Designing an antibody against an XRE family regulator

The target is a DNA-binding XRE family transcriptional regulator from Bacillota: MEERPNNLLEARKSAGLSRNKAAEDLKVDPKTLYRYENGTQCPNVYVAIRLSEYYHRTVKELFPPRSGI

The starting antibody Fv, with its heavy (H:) and light (L:) chains each numbered sequentially, is: VH: QVQLVQSGAEVKKPGASVKVSCKAFGYTFTSDRIHWVRQAPGQGLEWVGWILPSFGVTRYAQKFQGRVTMTRDTSISTAYMELSRLRSDDTAVYYCARDEKRGGTSILDYWGQGTMVTVSS VL: DIQMTQSPSSVSASVGDRVTIACQASQSISDLLNWYQQRPGKAPQLLIYKVSTLHSGVPSRFSGSGSGTDFTLTINSLQPEDFATYYCQQNMRQTFTFGGGTKLEIK

Here is the predicted structure of the unmutated complex.
Amino acid sequence: MEERPNNLLEARKSAGLSRNKAAEDLKVDPKTLYRYENGTQCPNVYVAIRLSEYYHRTVKELFPPRSGI
Amino acid sequence: QVQLVQSGAEVKKPGASVKVSCKAFGYTFTSDRIHWVRQAPGQGLEWVGWILPSFGVTRYAQKFQGRVTMTRDTSISTAYMELSRLRSDDTAVYYCARDEKRGGTSILDYWGQGTMVTVSS
Amino acid sequence: DIQMTQSPSSVSASVGDRVTIACQASQSISDLLNWYQQRPGKAPQLLIYKVSTLHSGVPSRFSGSGSGTDFTLTINSLQPEDFATYYCQQNMRQTFTFGGGTKLEIK
């Protein structure tokens, strides 16, 4: 069983936003946002803060501690 | 403590524009959305939109799309709402309010004093 | 946009009465429902958030309940300061929508 890499996808879906709309608002490439959401790329701390503000979630809520650490 | 102070009353003619300001005190201005909510005389509350001051992203109620512009100046912790092509039914008190995340939801916990905008010929 | 329908639009009641105000969403908003109180000439003030959680300083005579589309604000044992207008508000999908308001008047 594979854990979710983070809660970015859930946050976007909860907001009712397409990936393209969210990427436009966040000023990131849609493909980059896809990689953040599926965990194949990790945002730097400044991008994580922007995601936190945009989705109105704490960084910890979006990127909870990974289980097994 | 947290306080939002708005610009003074405005009287405008139909077709003009108005720009209302909202200066924030007592918290980190860039971290929380600022909402604009209006109330026509004797009527209920109507959400106009929000701005996120850190990078300027906005969301407007569909009714106001194309007529409202929300901006901010982070150097003076001030948010602005500009409404164009005014008509008489835009006469209302316009409030700014701070959006705070509380318990997994957004709340409007601090409100400005309101700015009366009167549109008359 | 999600529509919020409030009922009744006004209610007359006496000090000591129990009053119930209803709010209905046009689609499920889960528990993302807040209540605000507005006294004449004043800005609204937060009363209850997330259906049933009292904001700091709000008397325990206020309570909220409901889920999904149907929500209720109850005021037990009305006090003179409770005569005001009450608004429900949803905050789903990064938008806000207020109900039409319920004016609570002294009988």
């Amino acid at each position: 069983m594979e854990e979710r890499p983070n809660n970015l996808l859930e946050a976007r879906k909860s907001a009712g936003l397409s990936r393209n709309k969210a990427a436009e608002d966040l000023k990131v490439d849609p493909k980059t946002l896809y990689r953040y959401e599926n965990g194949t790329q990790c945002p730097n701390v400044y991008v994580a803060i922007r995601l936190s503000e945009y989705y109105h979630r704490t960084v910890k809520e979006l990127f909870p501690p990974r289980s097994g650490i | 403590q947290v306080q939002l102070v708005q610009s003074g009353a405005e009287v405008k003619k139909p077709g003009a524009s108005v720009k209302v300001s909202c200066k924030a005190f007592g918290y980190t201005f860039t971290s929380d959305r600022i909402h604009w909510v209006r109330q026509a005389p004797g009527q209920g509350l109507e959400w106009v939109g929000w701005i996120l001051p850190s990078f300027g992203v906005t969301r407007y109620a569909q009714k106001f799309q194309g007529r409202v512009t929300m901006t901010r100046d982070t150097s003076i912790s001030t948010a602005y709402m500009e409404l164009s092509r005014l008509r008489s039914d835009d006469t209302a008190v316009y409030y700014c309010a701070r959006d705070e995340k509380r318990g997994g939801t957004s709340i409007l916990d601090y409100w400005g004093q309101g700015t009366m905008v009167t549109v008359s010929s | 946009d999600i529509q919020m329908t409030q009922s009744p639009s006004s209610v007359s009641a006496s000090v000591g009465d129990r009053v119930t105000i209803a709010c209905q969403a046009s689609q499920s908003i889960s528990d993302l429902l807040n209540w605000y109180q507005q006294r004449p000439g004043k800005a609204p003030q937060l009363l209850i958030y997330k259906v049933s959680t009292l904001h700091s300083g709000v008397p325990s005579r206020f309570s909220g309940s409901g889920s999904g589309t149907d929500f209720t604000l109850t005021i037990n044992s009305l006090q003179p300061e409770d005569f005001a207008t009450y608004y429900c508000q949803q905050n789903m999908r990064q938008t806000f929508t207020f109900g039409g308001g319920t004016k609570l008047e002294i009988k």

All structures and shifts in binding described here come from computation, not experiment.

1. What does H:R33K do in CDR-H1? It is predicted to diminish binding. H:Arg33 hydrogen-bonds to the backbone of target Tyr54 and rests against target His56, whereas the lysine version cannot be placed reliably. Lysine keeps the charge, so arginine's reach and flat guanidinium group may be what matters.

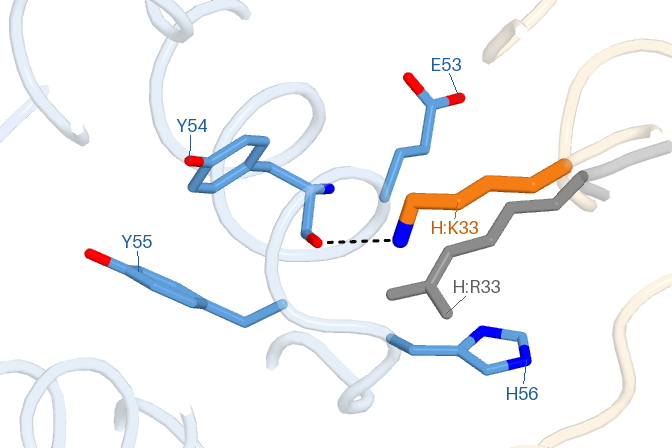
H:R33K beside target Glu53, Tyr54, Tyr55 and His56, with the old side chain gray, the new one orange and target residues blue. The close-ups each come from a single predicted structure, whose polar contacts are dashed; the text counts only contacts that most of the models share.

2. How do H:F55L in CDR-H2 and H:D99L in CDR-H3 fare together? Computed binding goes up, and this candidate becomes the incumbent, the design that further changes build on. H:Leu55 keeps phenylalanine's contact with target Arg50 but loses Leu26 and Tyr54. H:Leu99 still lies against target His56, without aspartate's hydrogen bond. Other contacts disappear too, so the contacts do not explain the gain.

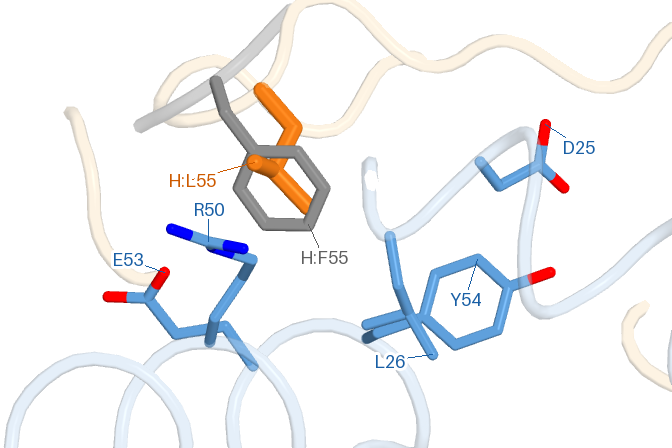
H:F55L with target Asp25, Leu26, Arg50, Glu53 and Tyr54.

3. What about H:L52G with H:S54V, both in CDR-H2? Predicted affinity is much lower. Glycine all but gives up leucine's packing against target Glu53, while valine trades serine's hydrogen bond to that glutamate for packing and a bond from its own backbone. New contacts nearby do not compensate, suggesting that Glu53 is better served by its original partners.

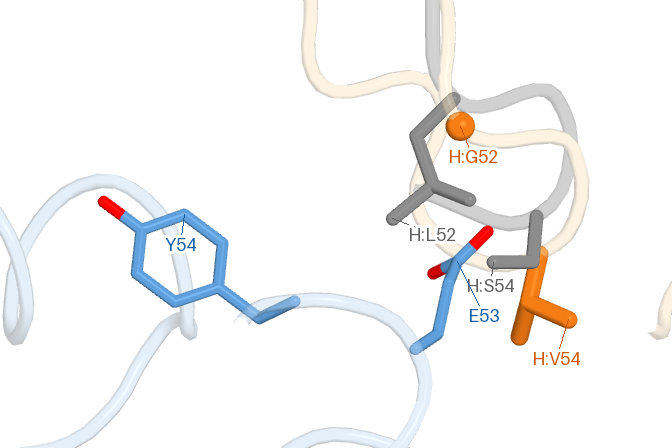
H:L52G and H:S54V beside target Glu53 and Tyr54.

4. Do L:T53I in CDR-L2 and L:R93K in CDR-L3 make a difference? Computed binding stays about level, and neither is kept. Position L:53 has no lasting contact with the target in either form. L:Lys93 retains arginine's contact with target Ala15 and loses Gly16, apparently at little cost.

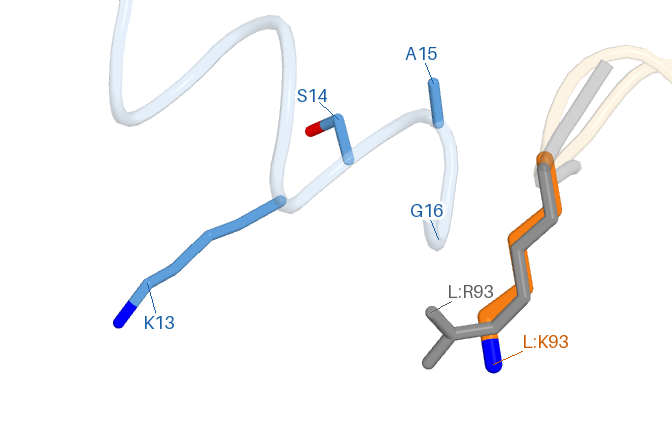
L:R93K near target Ser14, Ala15 and Gly16.

5. What follows from H:K101T in CDR-H3? Computed binding goes down. H:Lys101 lies along target His56 and Arg57 and forms a salt bridge with Glu61. Threonine replaces all this with a hydrogen bond to His56, while H:Ser106 loses its own bond there. A short, neutral side chain seems a poor substitute for one that carries a positive charge to Glu61.

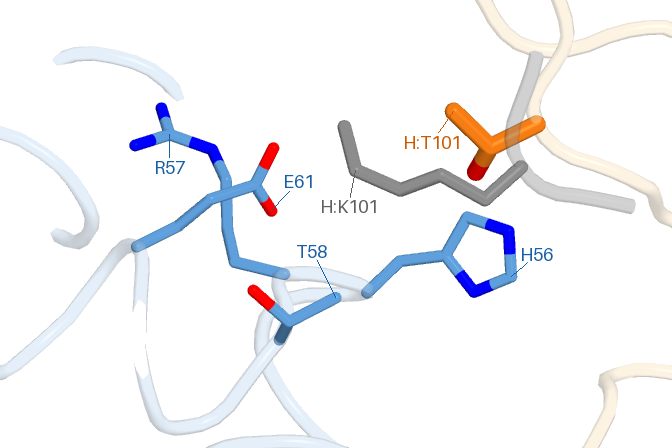
H:K101T with target His56, Arg57, Thr58 and Glu61.

6. How does CDR-H2 respond to H:L52H? The change is predicted to diminish binding sharply. Leucine sits against target Glu53, but with histidine the modelled arrangement is uncertain. A rigid, polar ring may fit this spot less well than an aliphatic side chain.

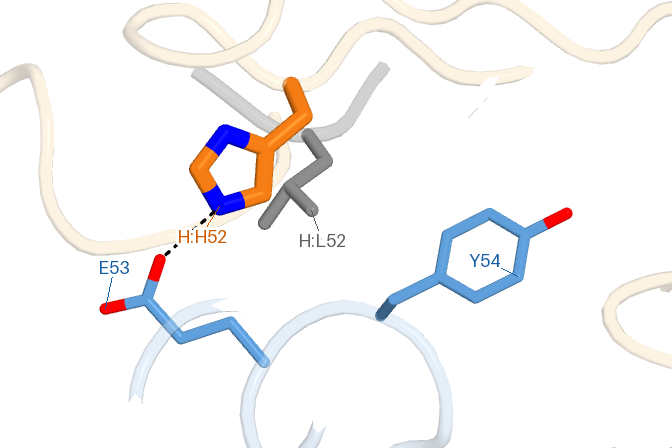
H:L52H next to target Glu53 and Tyr54.

7. And H:L55W, in the same loop? Predicted affinity is far lower. Where leucine touches only target Arg50, tryptophan also reaches Asp25, Leu26 and Tyr54 and hydrogen-bonds to Glu53. These added contacts do not account for the loss, though accommodating the bulky indole might strain the loop.

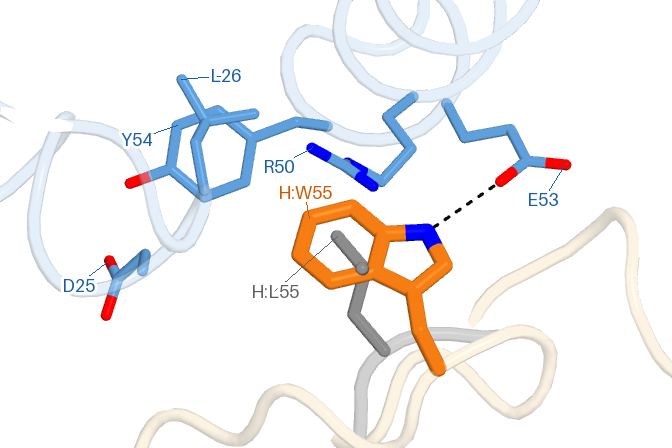
H:L55W among target Asp25, Leu26, Arg50, Glu53 and Tyr54.

8. What happens with H:D32Q in CDR-H1 plus H:S106R in CDR-H3? Computed binding goes down steeply. H:Gln32 hydrogen-bonds to target His56, which aspartate only grazed. H:Arg106 exchanges serine's hydrogen bond to His56 for packing there and a bond to the backbone of target Tyr55. It also brings positive charge close to target Arg57. Repulsion is a plausible cause, but either change could be responsible.

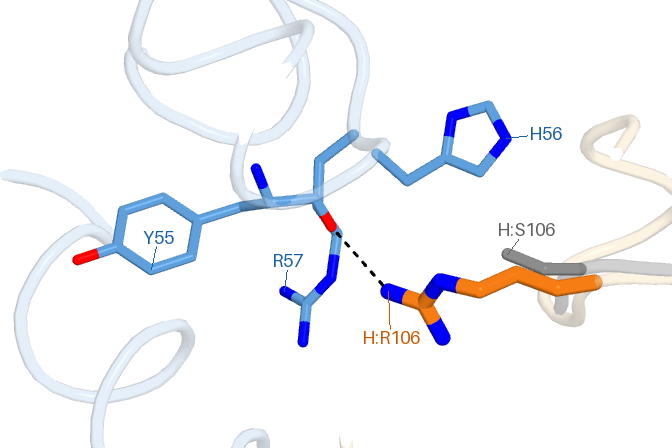
H:S106R beside target Tyr55, His56 and Arg57.

9. Where does pairing H:L99D with H:K101R in CDR-H3 lead? Predicted affinity is about the same, so the incumbent stays. H:Asp99 regains its hydrogen bond to target His56. H:Arg101 keeps the salt bridge to target Glu61 and adds backbone hydrogen bonding with His56, though its charge sits near Arg57. Elsewhere, some packing returns, but H:Arg33 loses its bond to target Tyr54. Gains and losses may cancel.

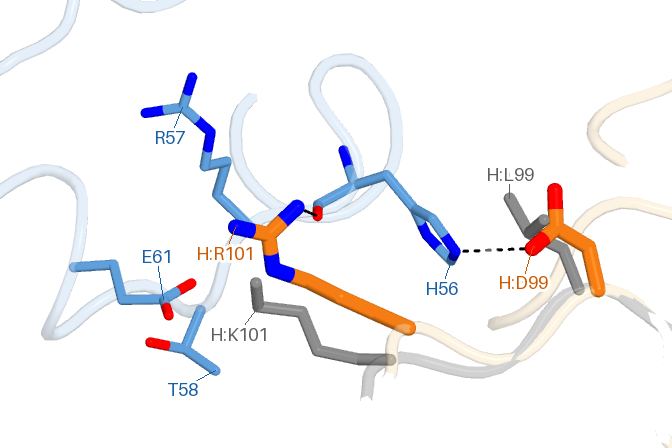
H:L99D and H:K101R with target His56, Arg57, Thr58 and Glu61.

10. What comes of H:L52Y and H:L55H in CDR-H2? Together they are predicted to diminish binding greatly. H:Leu52 and H:Leu55 rest against target Glu53 and Arg50 respectively, and neither replacement can be positioned with confidence. As in candidates 6 and 7, rings seem less suitable here than leucine.

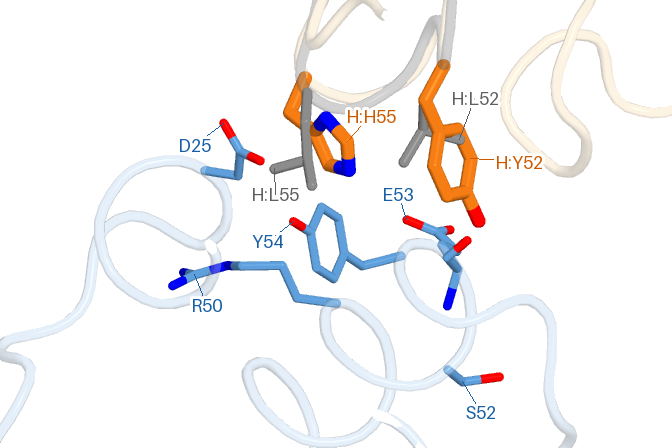
H:L52Y and H:L55H, overlaid on the earlier design's pose, near target Asp25, Arg50, Glu53 and Tyr54.

11. What is the effect of H:L99H in CDR-H3? Computed binding goes down a long way. Leucine offers target His56 a nonpolar surface, while the histidine candidate yields no dependable structure. Polarity alone is an unlikely explanation, since aspartate is tolerated in candidate 9. The ring's shape may be the problem.

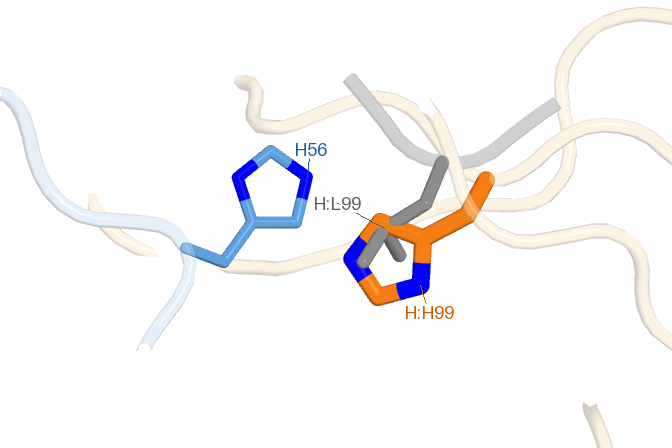
H:L99H beside target His56.

12. How does H:S106R do alongside L:R93S? Predicted affinity is much lower. In the incumbent, H:Ser106 hydrogen-bonds to target His56, and L:Arg93 covers target Ala15 and Gly16. Where their replacements sit is unclear. Arginine at H:106 is shared with candidate 8, which makes it the likelier cause, although neither candidate tests it alone.

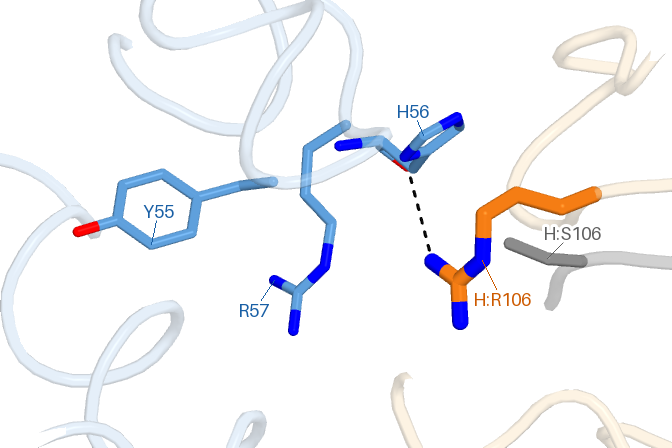
H:S106R with target Tyr55, His56 and Arg57.

13. What does H:K101R do by itself? It is predicted to boost binding and is carried forward. Arginine preserves lysine's packing against target His56 and Arg57 and the salt bridge to Glu61, and adds a hydrogen bond to the His56 backbone. That apparently outweighs the like charge of nearby Arg57. Candidate 9 differs only in having aspartate at H:99, so the predictions prefer leucine there in this setting.

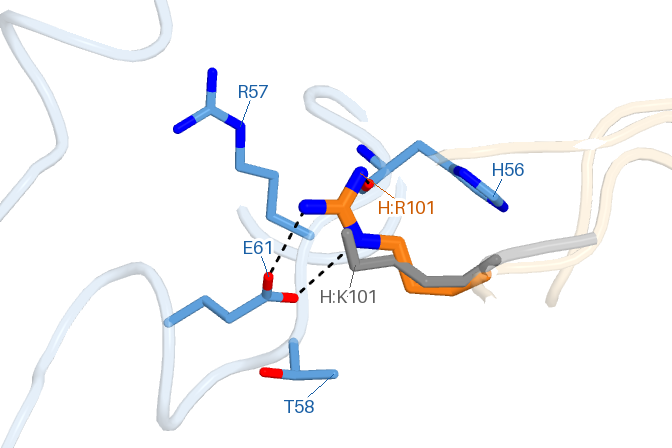
H:K101R alongside target His56, Arg57, Thr58 and Glu61.

14. What about H:E100V in CDR-H3 with L:Q94F in CDR-L3? Predicted affinity is higher, and both changes enter the incumbent. Position H:100 only brushes target His56, before and after. L:Phe94 gives up glutamine's hydrogen bond to the target Tyr54 backbone and nestles against Ala15, Leu17, Tyr54 and Tyr55. Meanwhile, H:Leu55 gains contact with target Tyr54, and L:Arg93 loses target Gly16. Covering the largely nonpolar patch with a ring probably helps, though removing the charge at H:100 may contribute.

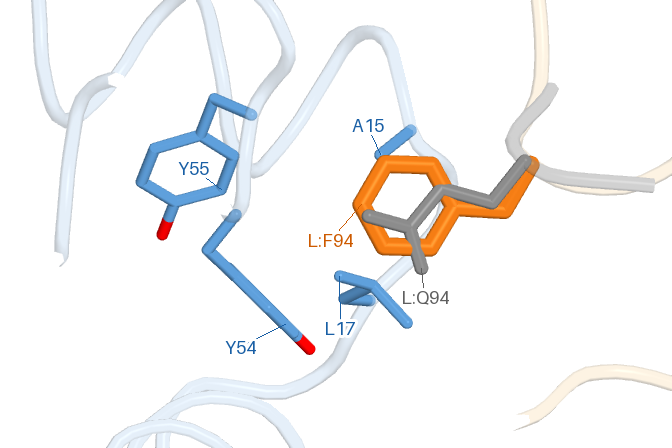
L:Q94F with target Ala15, Leu17, Tyr54 and Tyr55.

15. Do H:G104N in CDR-H3 and L:R93S in CDR-L3 shift anything? Computed binding hardly moves, leaving the incumbent in place. Glycine and asparagine alike only skim target Glu61. Serine swaps arginine's packing against target Ala15 for a glancing contact with Ser14, and H:Leu55 loses target Tyr54. The tolerance of L:R93S here adds to the suspicion of H:S106R in candidate 12.

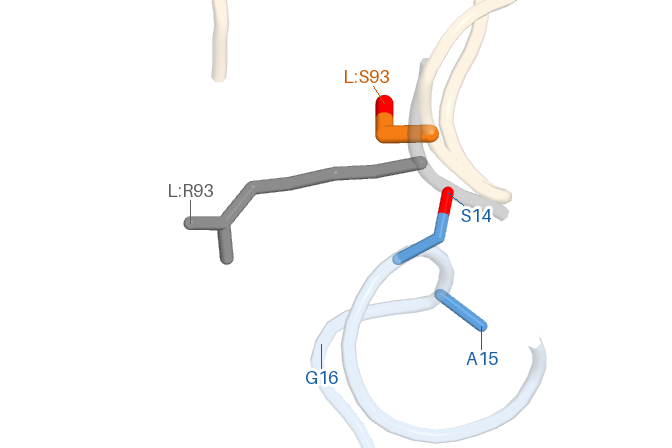
L:R93S near target Ser14, Ala15 and Gly16.

16. How do H:D32N in CDR-H1 and H:R101I in CDR-H3 play out? The pair is predicted to diminish binding severely. H:Asp32 hydrogen-bonds to target His56 in this incumbent, whereas asparagine makes no persistent contact. Isoleucine still lies against target His56 and Arg57 but loses the Glu61 salt bridge and the bond to the His56 backbone. The backbone of H:Leu99 also loses its bond to His56. As in candidate 5, the missing positive charge probably matters, though H:D32N may share the blame.

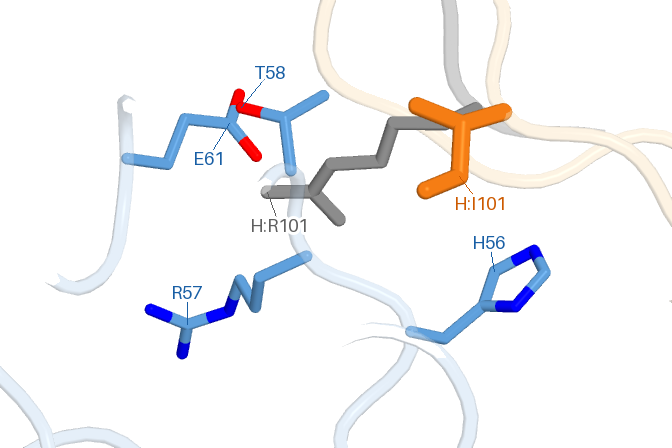
H:R101I beside target His56, Arg57, Thr58 and Glu61.

The best design overall is candidate 14, whose predicted affinity is far higher than the starting antibody's and whose interface is modelled with confidence. It carries H:F55L, H:D99L, H:E100V, H:K101R and L:Q94F: VH: QVQLVQSGAEVKKPGASVKVSCKAFGYTFTSDRIHWVRQAPGQGLEWVGWILPSLGVTRYAQKFQGRVTMTRDTSISTAYMELSRLRSDDTAVYYCARLVRRGGTSILDYWGQGTMVTVSS VL: DIQMTQSPSSVSASVGDRVTIACQASQSISDLLNWYQQRPGKAPQLLIYKVSTLHSGVPSRFSGSGSGTDFTLTINSLQPEDFATYYCQQNMRFTFTFGGGTKLEIK

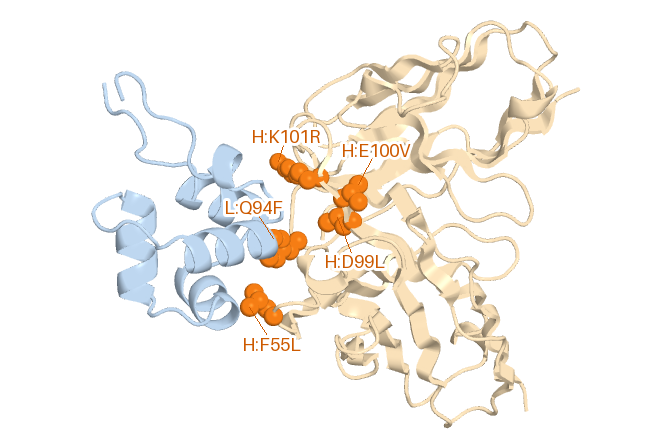
The final complex, with the target pale blue, the antibody pale orange and the side chains that differ from the start as orange spheres.

So what does this target want from a binder? The predictions favor surrounding target His56 with hydrogen bonds from H:Asp32 and H:Ser106 and packing from H:Leu99. At H:101 they favor a long, positive side chain that reaches target Glu61, with arginine ahead of lysine.

Along the target helix bearing Arg50, Glu53 and Tyr54, the preferred set is leucine at H:52 and H:55, serine at H:54 and arginine at H:33. An aromatic ring at L:94 appears to suit the patch formed by target Ala15, Leu17, Tyr54 and Tyr55. H:Val57 and H:Arg59 meet target Asp25 through packing and a salt bridge respectively, but no candidate tests them.

The predictions argue against rings at H:52, tryptophan at H:55, histidine at H:99 and short, neutral side chains at H:101. Paired changes also cast doubt on glycine at H:52 and arginine at H:106. Positions L:53, L:93 and H:104 look more forgiving, and extra contacts alone are no guarantee of higher predicted affinity.